The target is a phage-Barnase-EndoU-ColicinE5/D-RelE like nuclease 2 domain-containing protein from Candidatus Pacearchaeota, possibly just one domain of it: MVRGDIVFEVDDRNGKKIRLTKKQWRHITKYHRYMANYLEEIKETLIDPIRITDSLYDEKVRYHFTYLKHISHSKKYLLVAVRYLNGEGFVVTAYLEKNIK

The starting binder was a 117-residue nanobody: QWQLVESGGGLVQAGGSLRLSCTASGFTSDISLRGWYRQTAGNEREWVAFIFEDDDPDYADSVKGRFTISRDNAKNTVYLQMNSLKPEDTAVYYCAALSASFGRMSWGQGTPVTVSS

Predicted complex (target, then binder):
Amino acid sequence: MVRGDIVFEVDDRNGKKIRLTKKQWRHITKYHRYMANYLEEIKETLIDPIRITDSLYDEKVRYHFTYLKHISHSKKYLLVAVRYLNGEGFVVTAYLEKNIK
Amino acid sequence: QWQLVESGGGLVQAGGSLRLSCTASGFTSDISLRGWYRQTAGNEREWVAFIFEDDDPDYADSVKGRFTISRDNAKNTVYLQMNSLKPEDTAVYYCAALSASFGRMSWGQGTPVTVSS
Repeated sequence: MVRGDIVFEVDDRNGKKIRLTKKQWRHITKYHRYMANYLEEIKETLIDPIRITDSLYDEKVRYHFTYLKHISHSKKYLLVAVRYLNGEGFVVTAYLEKNIK
Repeated sequence: QWQLVESGGGLVQAGGSLRLSCTASGFTSDISLRGWYRQTAGNEREWVAFIFEDDDPDYADSVKGRFTISRDNAKNTVYLQMNSLKPEDTAVYYCAALSASFGRMSWGQGTPVTVSS
């Protein structure tokens, strides 16, 4: 049975679990309202990113990217930020970007 | 895997109300949330509302205060009560369900809603 406080839980390519909580989903859609349309894409980005980069500001944070070719938005890279702690990852935020940085 | 079937769409005058239903059949134990999206021709789908497994709802700003999502676990059904309808609510409404694990978003066939001025 699925707990009500979890939106999804997936394994990254290294076998670490990554979780998106209801709290963080509401945070994402509060600050990036348009991301409400891309919940499935957030999940898929964590499973099969085209690029992962390190955060310059937090050594526990990594950015997962994918390219959303067919969306109407001018920014087509989906960035999903994951904070890793104690062998698990938690989605911190997600938004569209113009370039991988 | 499960199937989603919507019903309750139709034609309504502005200011009116409709109640959409979405019944899930099959094995549904891994669904983490259910909800509604809507789509007009030539446009991307737009999120409307989610309801989580603990019956906690969330809404798009454009419908908050007018639409209510709820569910009936005994009937494996999710409802969208749409009040104070506006012409801009005109769309095909799709029921959606998300697997908590490796599944994709599942979609119903869609139920058209037309709000006339």

Residues are numbered sequentially along each chain, without an antibody numbering scheme. The nanobody's CDR2 loop and nearby framework faced a helical stretch of the target bearing Trp25 and the positively charged Lys22, Arg26 and Arg33. CDR1 and CDR3 reached the target's strand residues Val7 and Glu9 and its helical Leu39, Glu40 and Lys43. All structures, and all judgments of whether binding rose, fell or held steady, came from computation rather than measurement.

The first design changed CDR2 with Phe52→Leu, Glu53→Asp and Pro57→Thr. Phe52 had rested against the target's Val7, Lys22 and Trp25, Glu53 had no steady partner, and the Pro57 backbone had hydrogen-bonded to target Arg26. Predicted affinity increased greatly, and this became the baseline. Leu52 kept only the Lys22 contact, Asp53 formed a salt bridge to that lysine, and Thr57 merely grazed Arg26. The shorter acid may have placed its charge better, but the mutations share the credit.

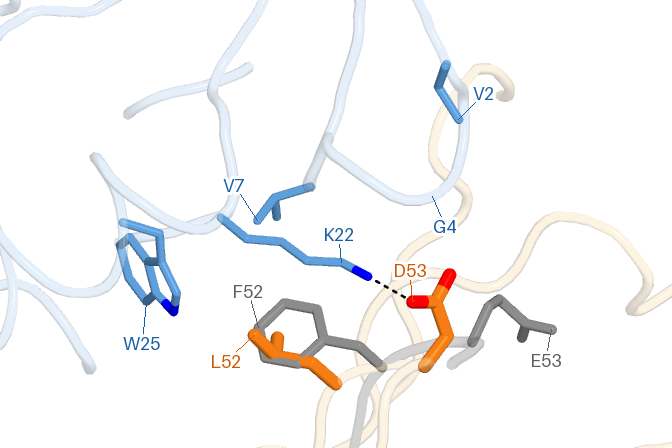
Phe52→Leu and Glu53→Asp near target Val7, Lys22 and Trp25, with old side chains gray, new ones orange and target residues blue. Each close-up shows one of several predicted models, with close polar atoms joined by dashes; only those that persist from model to model count as bonds in the text.

Next came Ser32→Arg, Ala100→Asn and Phe102→Tyr. Ser32 had hydrogen-bonded to the backbone of target Val7, Ala100 had paired backbone to backbone with target Glu9, and Phe102 had brushed target Lys43. The design came out far behind in the prediction. It could not be placed reliably on the target, so crowding along the strand is only a possible explanation.

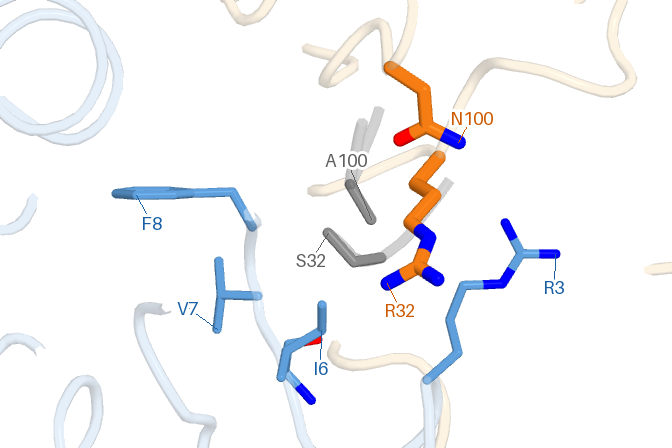
Ser32→Arg and Ala100→Asn laid onto the baseline pose, beside target Ile6, Val7 and Phe8.

Phe50→Gln, made alone, replaced a CDR2 ring that lay against the target's Trp25 and Arg26. Predicted affinity was about the same, and the baseline kept Phe50. Gln50 hydrogen-bonded to Trp25, while the binder's Leu33 lost target Leu39 and its Asp58 lost target Arg26. The new polar bond may have roughly offset those losses.

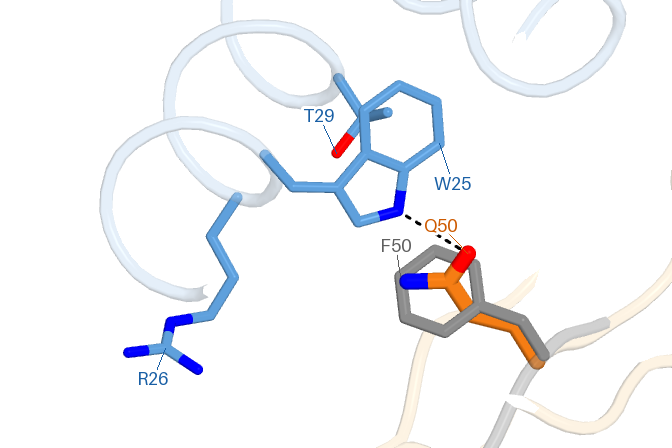
Phe50→Gln beside target Trp25, Arg26 and Thr29.

Asp53→Lys reversed the charge of a CDR2 residue paired with target Lys22. The modelled interaction got much weaker. The salt bridge disappeared, and Lys53 only skimmed target Arg3. Because this mutation stood alone, the loss belongs to position 53, where repulsion between lysines probably replaced an attraction.

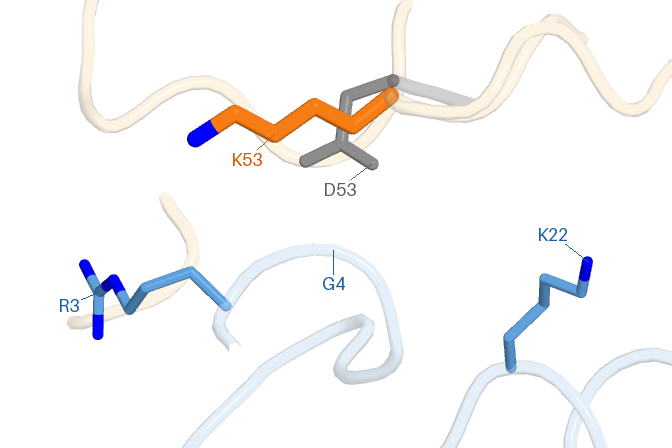
Asp53→Lys with target Arg3, Gly4 and Lys22.

Another design combined Asp56→Phe, Asp58→Val and Gly103→Ala. Both aspartates had formed salt bridges to target Arg26, Asp58 had also reached target Arg33, and the Gly103 backbone had bonded to target Lys43. The set was expected to reduce affinity sharply. Ala103 kept the backbone bond, but Phe56 simply leaned on Arg26, and Val58 hardly reached target Thr29 and Arg33. Although the binder's Asp54 picked up Arg26, the hydrophobic replacements probably left the arginines poorly compensated.

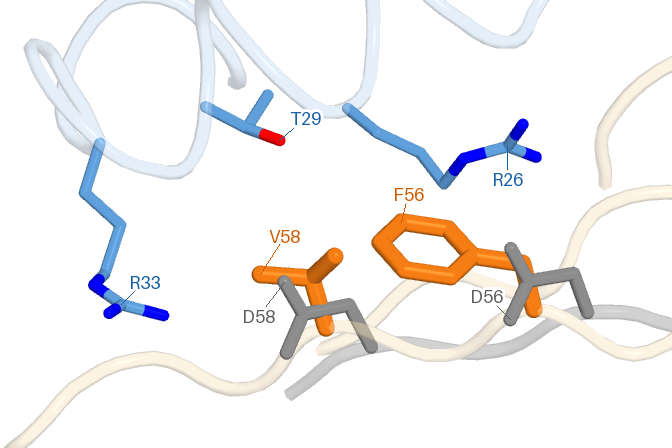
Asp56→Phe and Asp58→Val facing target Arg26, Thr29 and Arg33.

Asp53→Tyr, Ala100→Thr and Arg104→Asn altered residues that had met the target's Lys22, Glu9 and Glu44, respectively. Predicted affinity decreased. Tyr53 lay against target Gly4, Asp5 and Lys22 and hydrogen-bonded to the Gly4 backbone. Thr100 touched target Ile6 but lost the Glu9 backbone bond, and Asn104 grazed target Lys43. The added packing apparently did not repay the loss of the Asp53 salt bridge and the strand pairing.

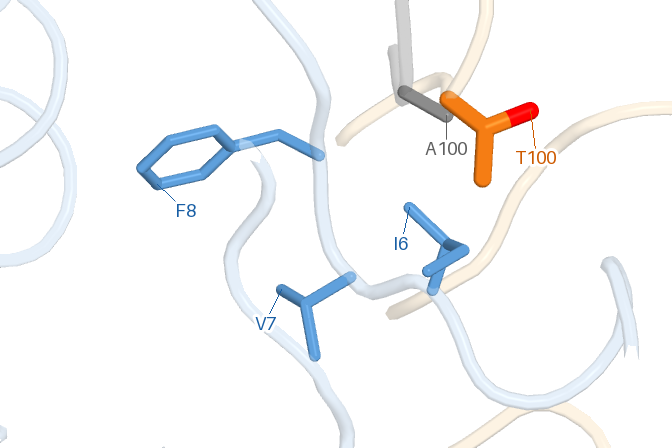
Ala100→Thr beside target Ile6, Val7 and Phe8.

Leu33→Asp, Tyr59→Asn and Gly103→Ala put a mutation in each CDR. Leu33 had nestled against target Trp25 and Leu39, while the backbones of Tyr59 and Gly103 had bonded to target Arg33 and Lys43. This combination was expected to hurt badly, and it yielded no dependable structure of the complex. Burying a charge is costly, which makes Asp33 a plausible but unproven cause.

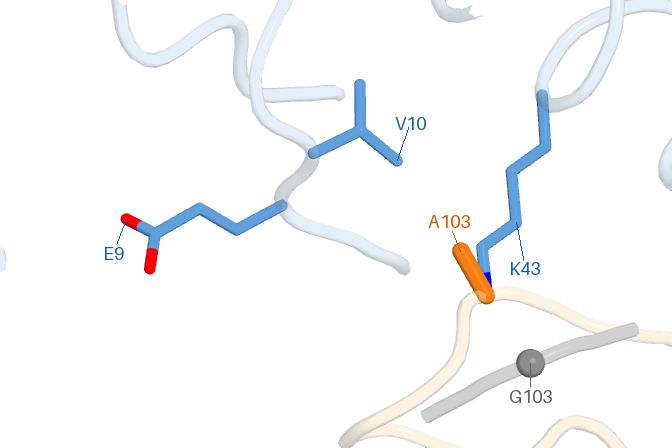
Gly103→Ala overlaid on the baseline pose, near target Glu9, Val10 and Lys43.

The following design carried Asp30→Trp, Asp54→Trp and Thr57→Gln. Asp30 in CDR1 had no lasting contact, Asp54 had formed a salt bridge to target Lys22, and Thr57 had lightly touched target Arg26. In the prediction it fell far behind the baseline. Its placement was uncertain, though trading acids for bulky rings could have worsened both charge matching and fit.

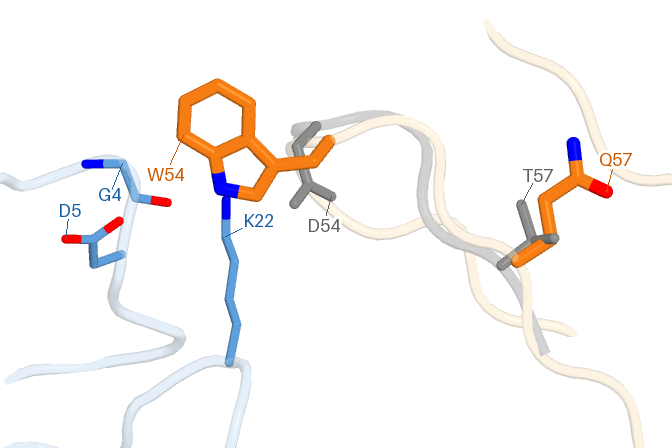
Asp54→Trp and Thr57→Gln superimposed on the baseline pose, with target Gly4, Asp5 and Lys22.

Asp30→Glu, Asp53→Gln and Met105→Arg were tried together. Asp30 had been unengaged and Asp53 paired with target Lys22, while Met105 in CDR3 had lain against target Leu39 and Glu40, bonding to the latter through its own backbone. Predicted affinity dropped steeply, and no trustworthy arrangement emerged. Neutralizing position 53 and bringing a charge near Leu39 may both have contributed.

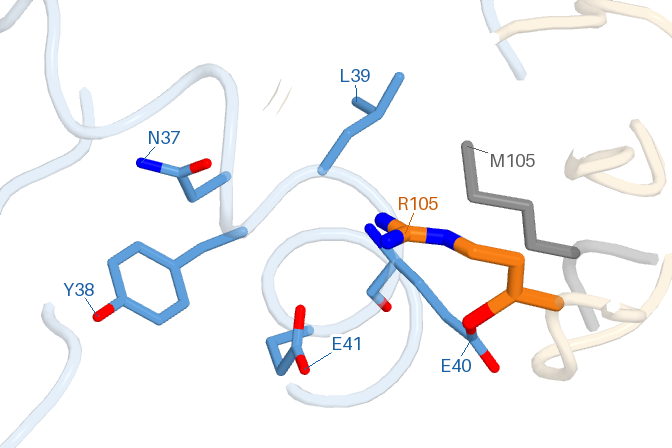
Met105→Arg among target Tyr38, Leu39 and Glu40.

Ser32→Ala, Asp58→Ser and Arg104→Gly all trimmed side chains. On the target, Ser32 had bonded to Val7, Asp58 had bridged Arg26 and Arg33, and Arg104 had touched Glu44. The modelled interaction became far weaker, with no clear binding geometry. Alanine lacks serine's hydroxyl and serine lacks aspartate's charge, so polar anchors were probably lost at separate parts of the site.

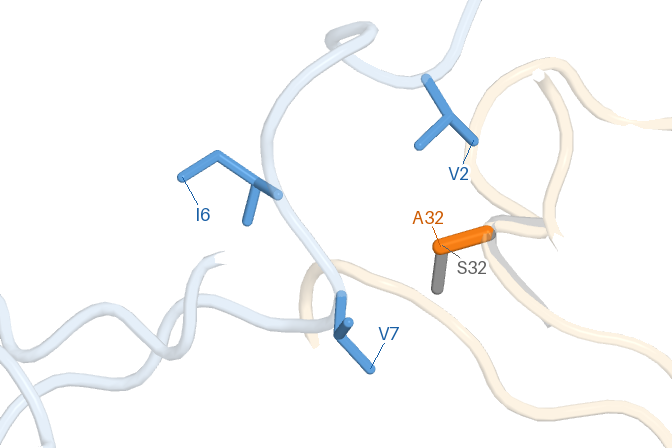
Ser32→Ala near target Val2, Ile6 and Val7.

Asp30→Glu, Ser32→Leu and Ala100→Phe instead enlarged side chains. Asp30 had no regular partner, whereas Ser32 and Ala100 had bonded to the target backbone at Val7 and Glu9. A large loss of affinity was predicted. The complex was too uncertain to read contacts from, but the result again suggested limited room beside the strand.

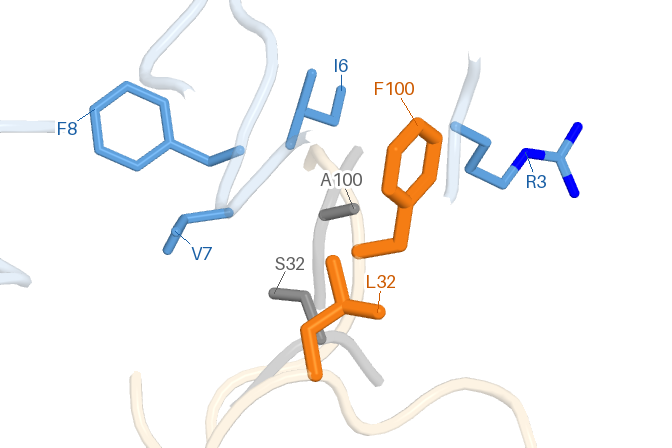
Ser32→Leu and Ala100→Phe with target Arg3, Ile6, Val7 and Phe8.

Leu52→Gln, Asp58→Ser and Gly103→Phe came next. Leu52 had touched target Lys22, Asp58 had paired with target Arg26 and Arg33, and the Gly103 backbone had bonded to target Lys43. These mutations were expected to reduce affinity greatly. The nanobody adopted a different pose, with Gln52 bonded to target Tyr67 and Phe103 against target Glu41, Glu44 and Leu68. The move suggests that the original fit had been disrupted, and the new contacts did not make up for it.

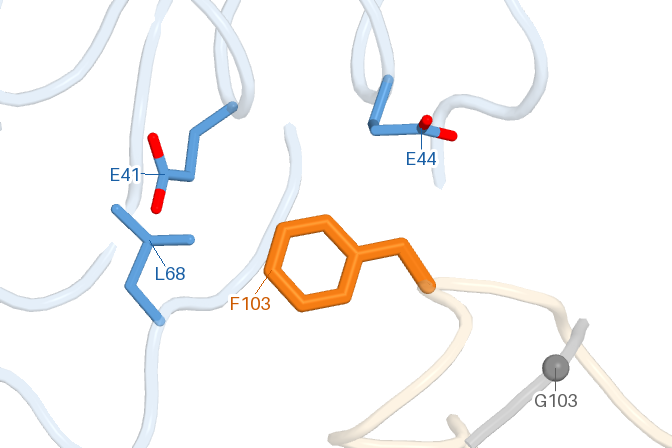
Gly103→Phe near target Glu41, Glu44 and Leu68, with the old binder laid onto the new pose.

Asp54→Glu and Asp58→Glu lengthened CDR2 acids in a design that also carried Arg104→Asn. The old residues had met target Lys22, the Arg26 and Arg33 pair, and Glu44, respectively. The design came out behind in the prediction. Glu54 found no steady partner, and Glu58 retained only Arg33. Asn104 hydrogen-bonded to target Lys43, while the binder's Gly103 lost its bond there. Since the acids kept their charge, their reach may have mattered.

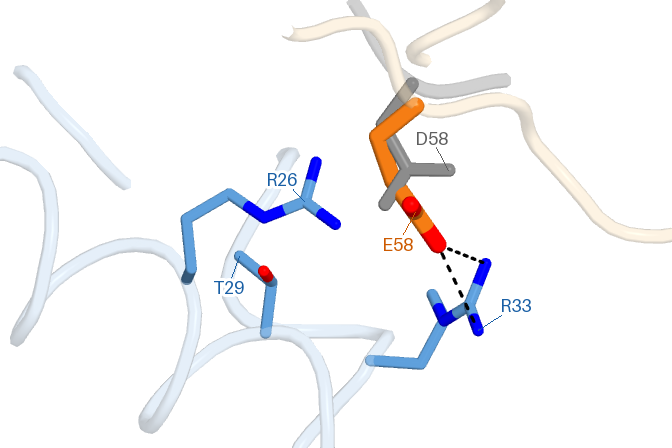
Asp58→Glu facing target Arg26, Thr29 and Arg33.

Leu52→Phe was then combined with Phe102→Thr and Arg104→Asn in CDR3. Leu52 had rested on target Lys22, Phe102 had scarcely met target Lys43, and Arg104 had lain against target Glu44. The modelled interaction got stronger, making this the new baseline. Phe52 added contact with target Trp25, Thr102 stayed at the fringe, and Asn104 hydrogen-bonded to Lys43. Among the binder's acids, Asp56 replaced Asp53 at Lys22, and Asp58 lost its bridge to target Arg26. A neutral amide plausibly suits Lys43 better than arginine does, but Asn104 had also appeared in designs predicted to be weaker and cannot take sole credit.

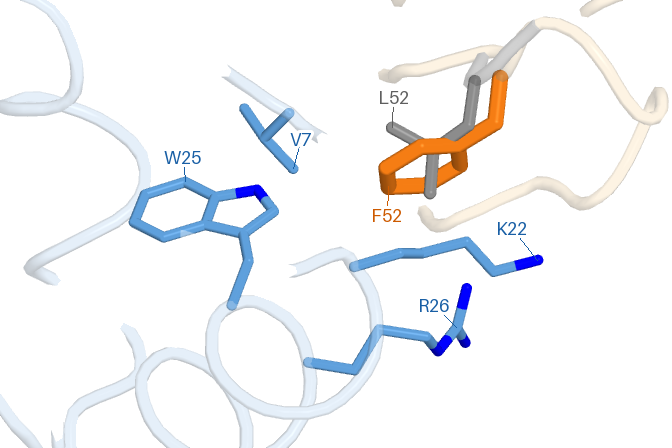
Leu52→Phe beside target Val7, Lys22, Trp25 and Arg26.

On that baseline came Ser32→Ala, Leu33→Phe and Asp58→Ser, at residues that had engaged the target's Val7, Leu39 and Arg33, respectively. Predicted affinity decreased sharply, and the nanobody could not be positioned with confidence. A missing hydroxyl, an oversized ring or a lost charge could each have been responsible.

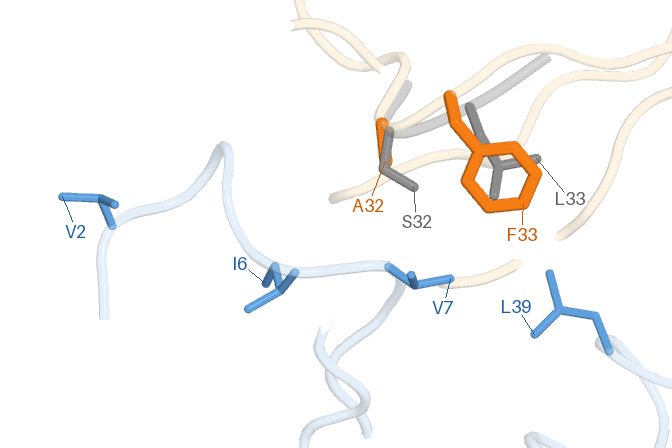
Ser32→Ala and Leu33→Phe near target Val7 and Leu39.

Another design joined Leu33→Ile, Asp53→Tyr and Leu98→Val. Both leucines had touched target Leu39, and Leu98 in CDR3 had also covered target Val7 and Phe8. Asp53 had no stable partner in this baseline. The mutations were expected to hurt considerably, and no reliable pose was found. Isoleucine and valine branch closer to the backbone than leucine does, so they may have fitted this hydrophobic patch poorly, though Tyr53 could also have contributed.

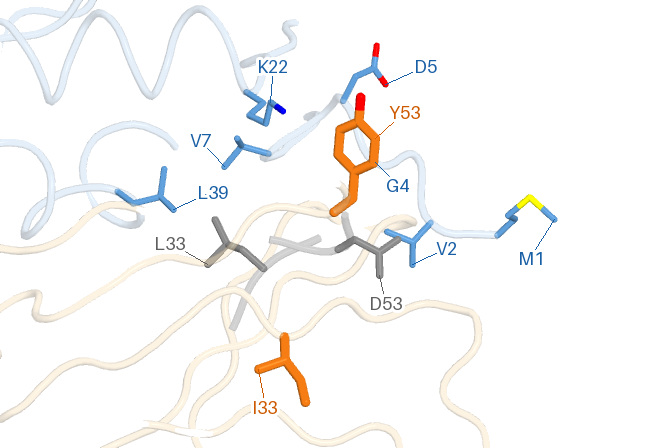
Leu33→Ile and Asp53→Tyr with target Gly4, Val7, Lys22 and Leu39.

Phe52→Leu, this time alone, removed the ring lying against target Lys22 and Trp25. It was expected to enhance affinity and was carried forward. Leu52 touched only Lys22, but the binder's Leu33 now reached Trp25, and its Asp53 took back the Lys22 salt bridge from Asp56. The smaller side chain may have let its neighbours settle more favorably. This also suggests that the earlier gain with Phe52 came from one or both of the accompanying CDR3 mutations.

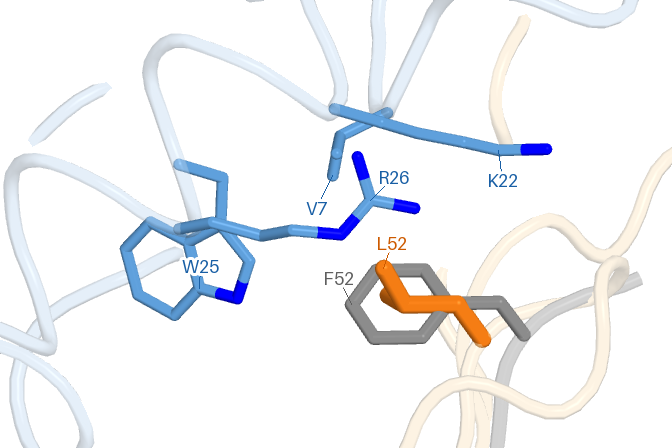
Phe52→Leu beside target Val7, Lys22, Trp25 and Arg26.

That design was the best overall, far ahead of the start in the prediction and with a confidently modelled interface. It carried Phe52→Leu, Glu53→Asp, Pro57→Thr, Phe102→Thr and Arg104→Asn: QWQLVESGGGLVQAGGSLRLSCTASGFTSDISLRGWYRQTAGNEREWVAFILDDDDTDYADSVKGRFTISRDNAKNTVYLQMNSLKPEDTAVYYCAALSASTGNMSWGQGTPVTVSS

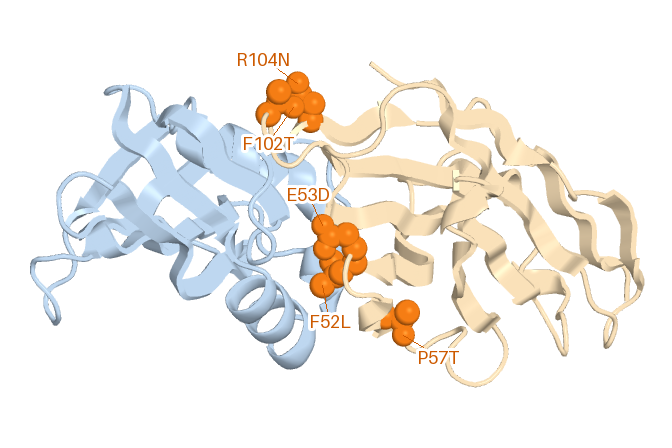
The whole final complex, with the target pale blue, the binder pale orange and side chains that differ from the start as orange spheres.

For this target, the predictions favor an acidic face on the binder, with Asp53 at target Lys22, Asp54 and Asp56 at target Arg26, and Asp58 and Asp61 at target Arg33. Beside these acids they prefer leucine to phenylalanine at binder position 52, while position 50 accepts phenylalanine or glutamine. Hydrophobic Leu33, Leu98 and Met105 gather around target Leu39, and small Ser32 and Ala100 hydrogen-bond to the target's strand. Threonine at 102 and asparagine at 104 are favored as a pair near target Lys43. The framework's Tyr37, Glu44 and Trp47 add bonds to target Ala36, Ser72 and Asn37, though these positions, like 61, were never varied.

The clearest thing to avoid is a positive charge at binder position 53. With less certainty, because the mutations came in groups, the predictions also disfavor removing or lengthening the CDR2 aspartates, adding bulk at 32 and 100, and putting charged or differently branched side chains against the target's Leu39 patch.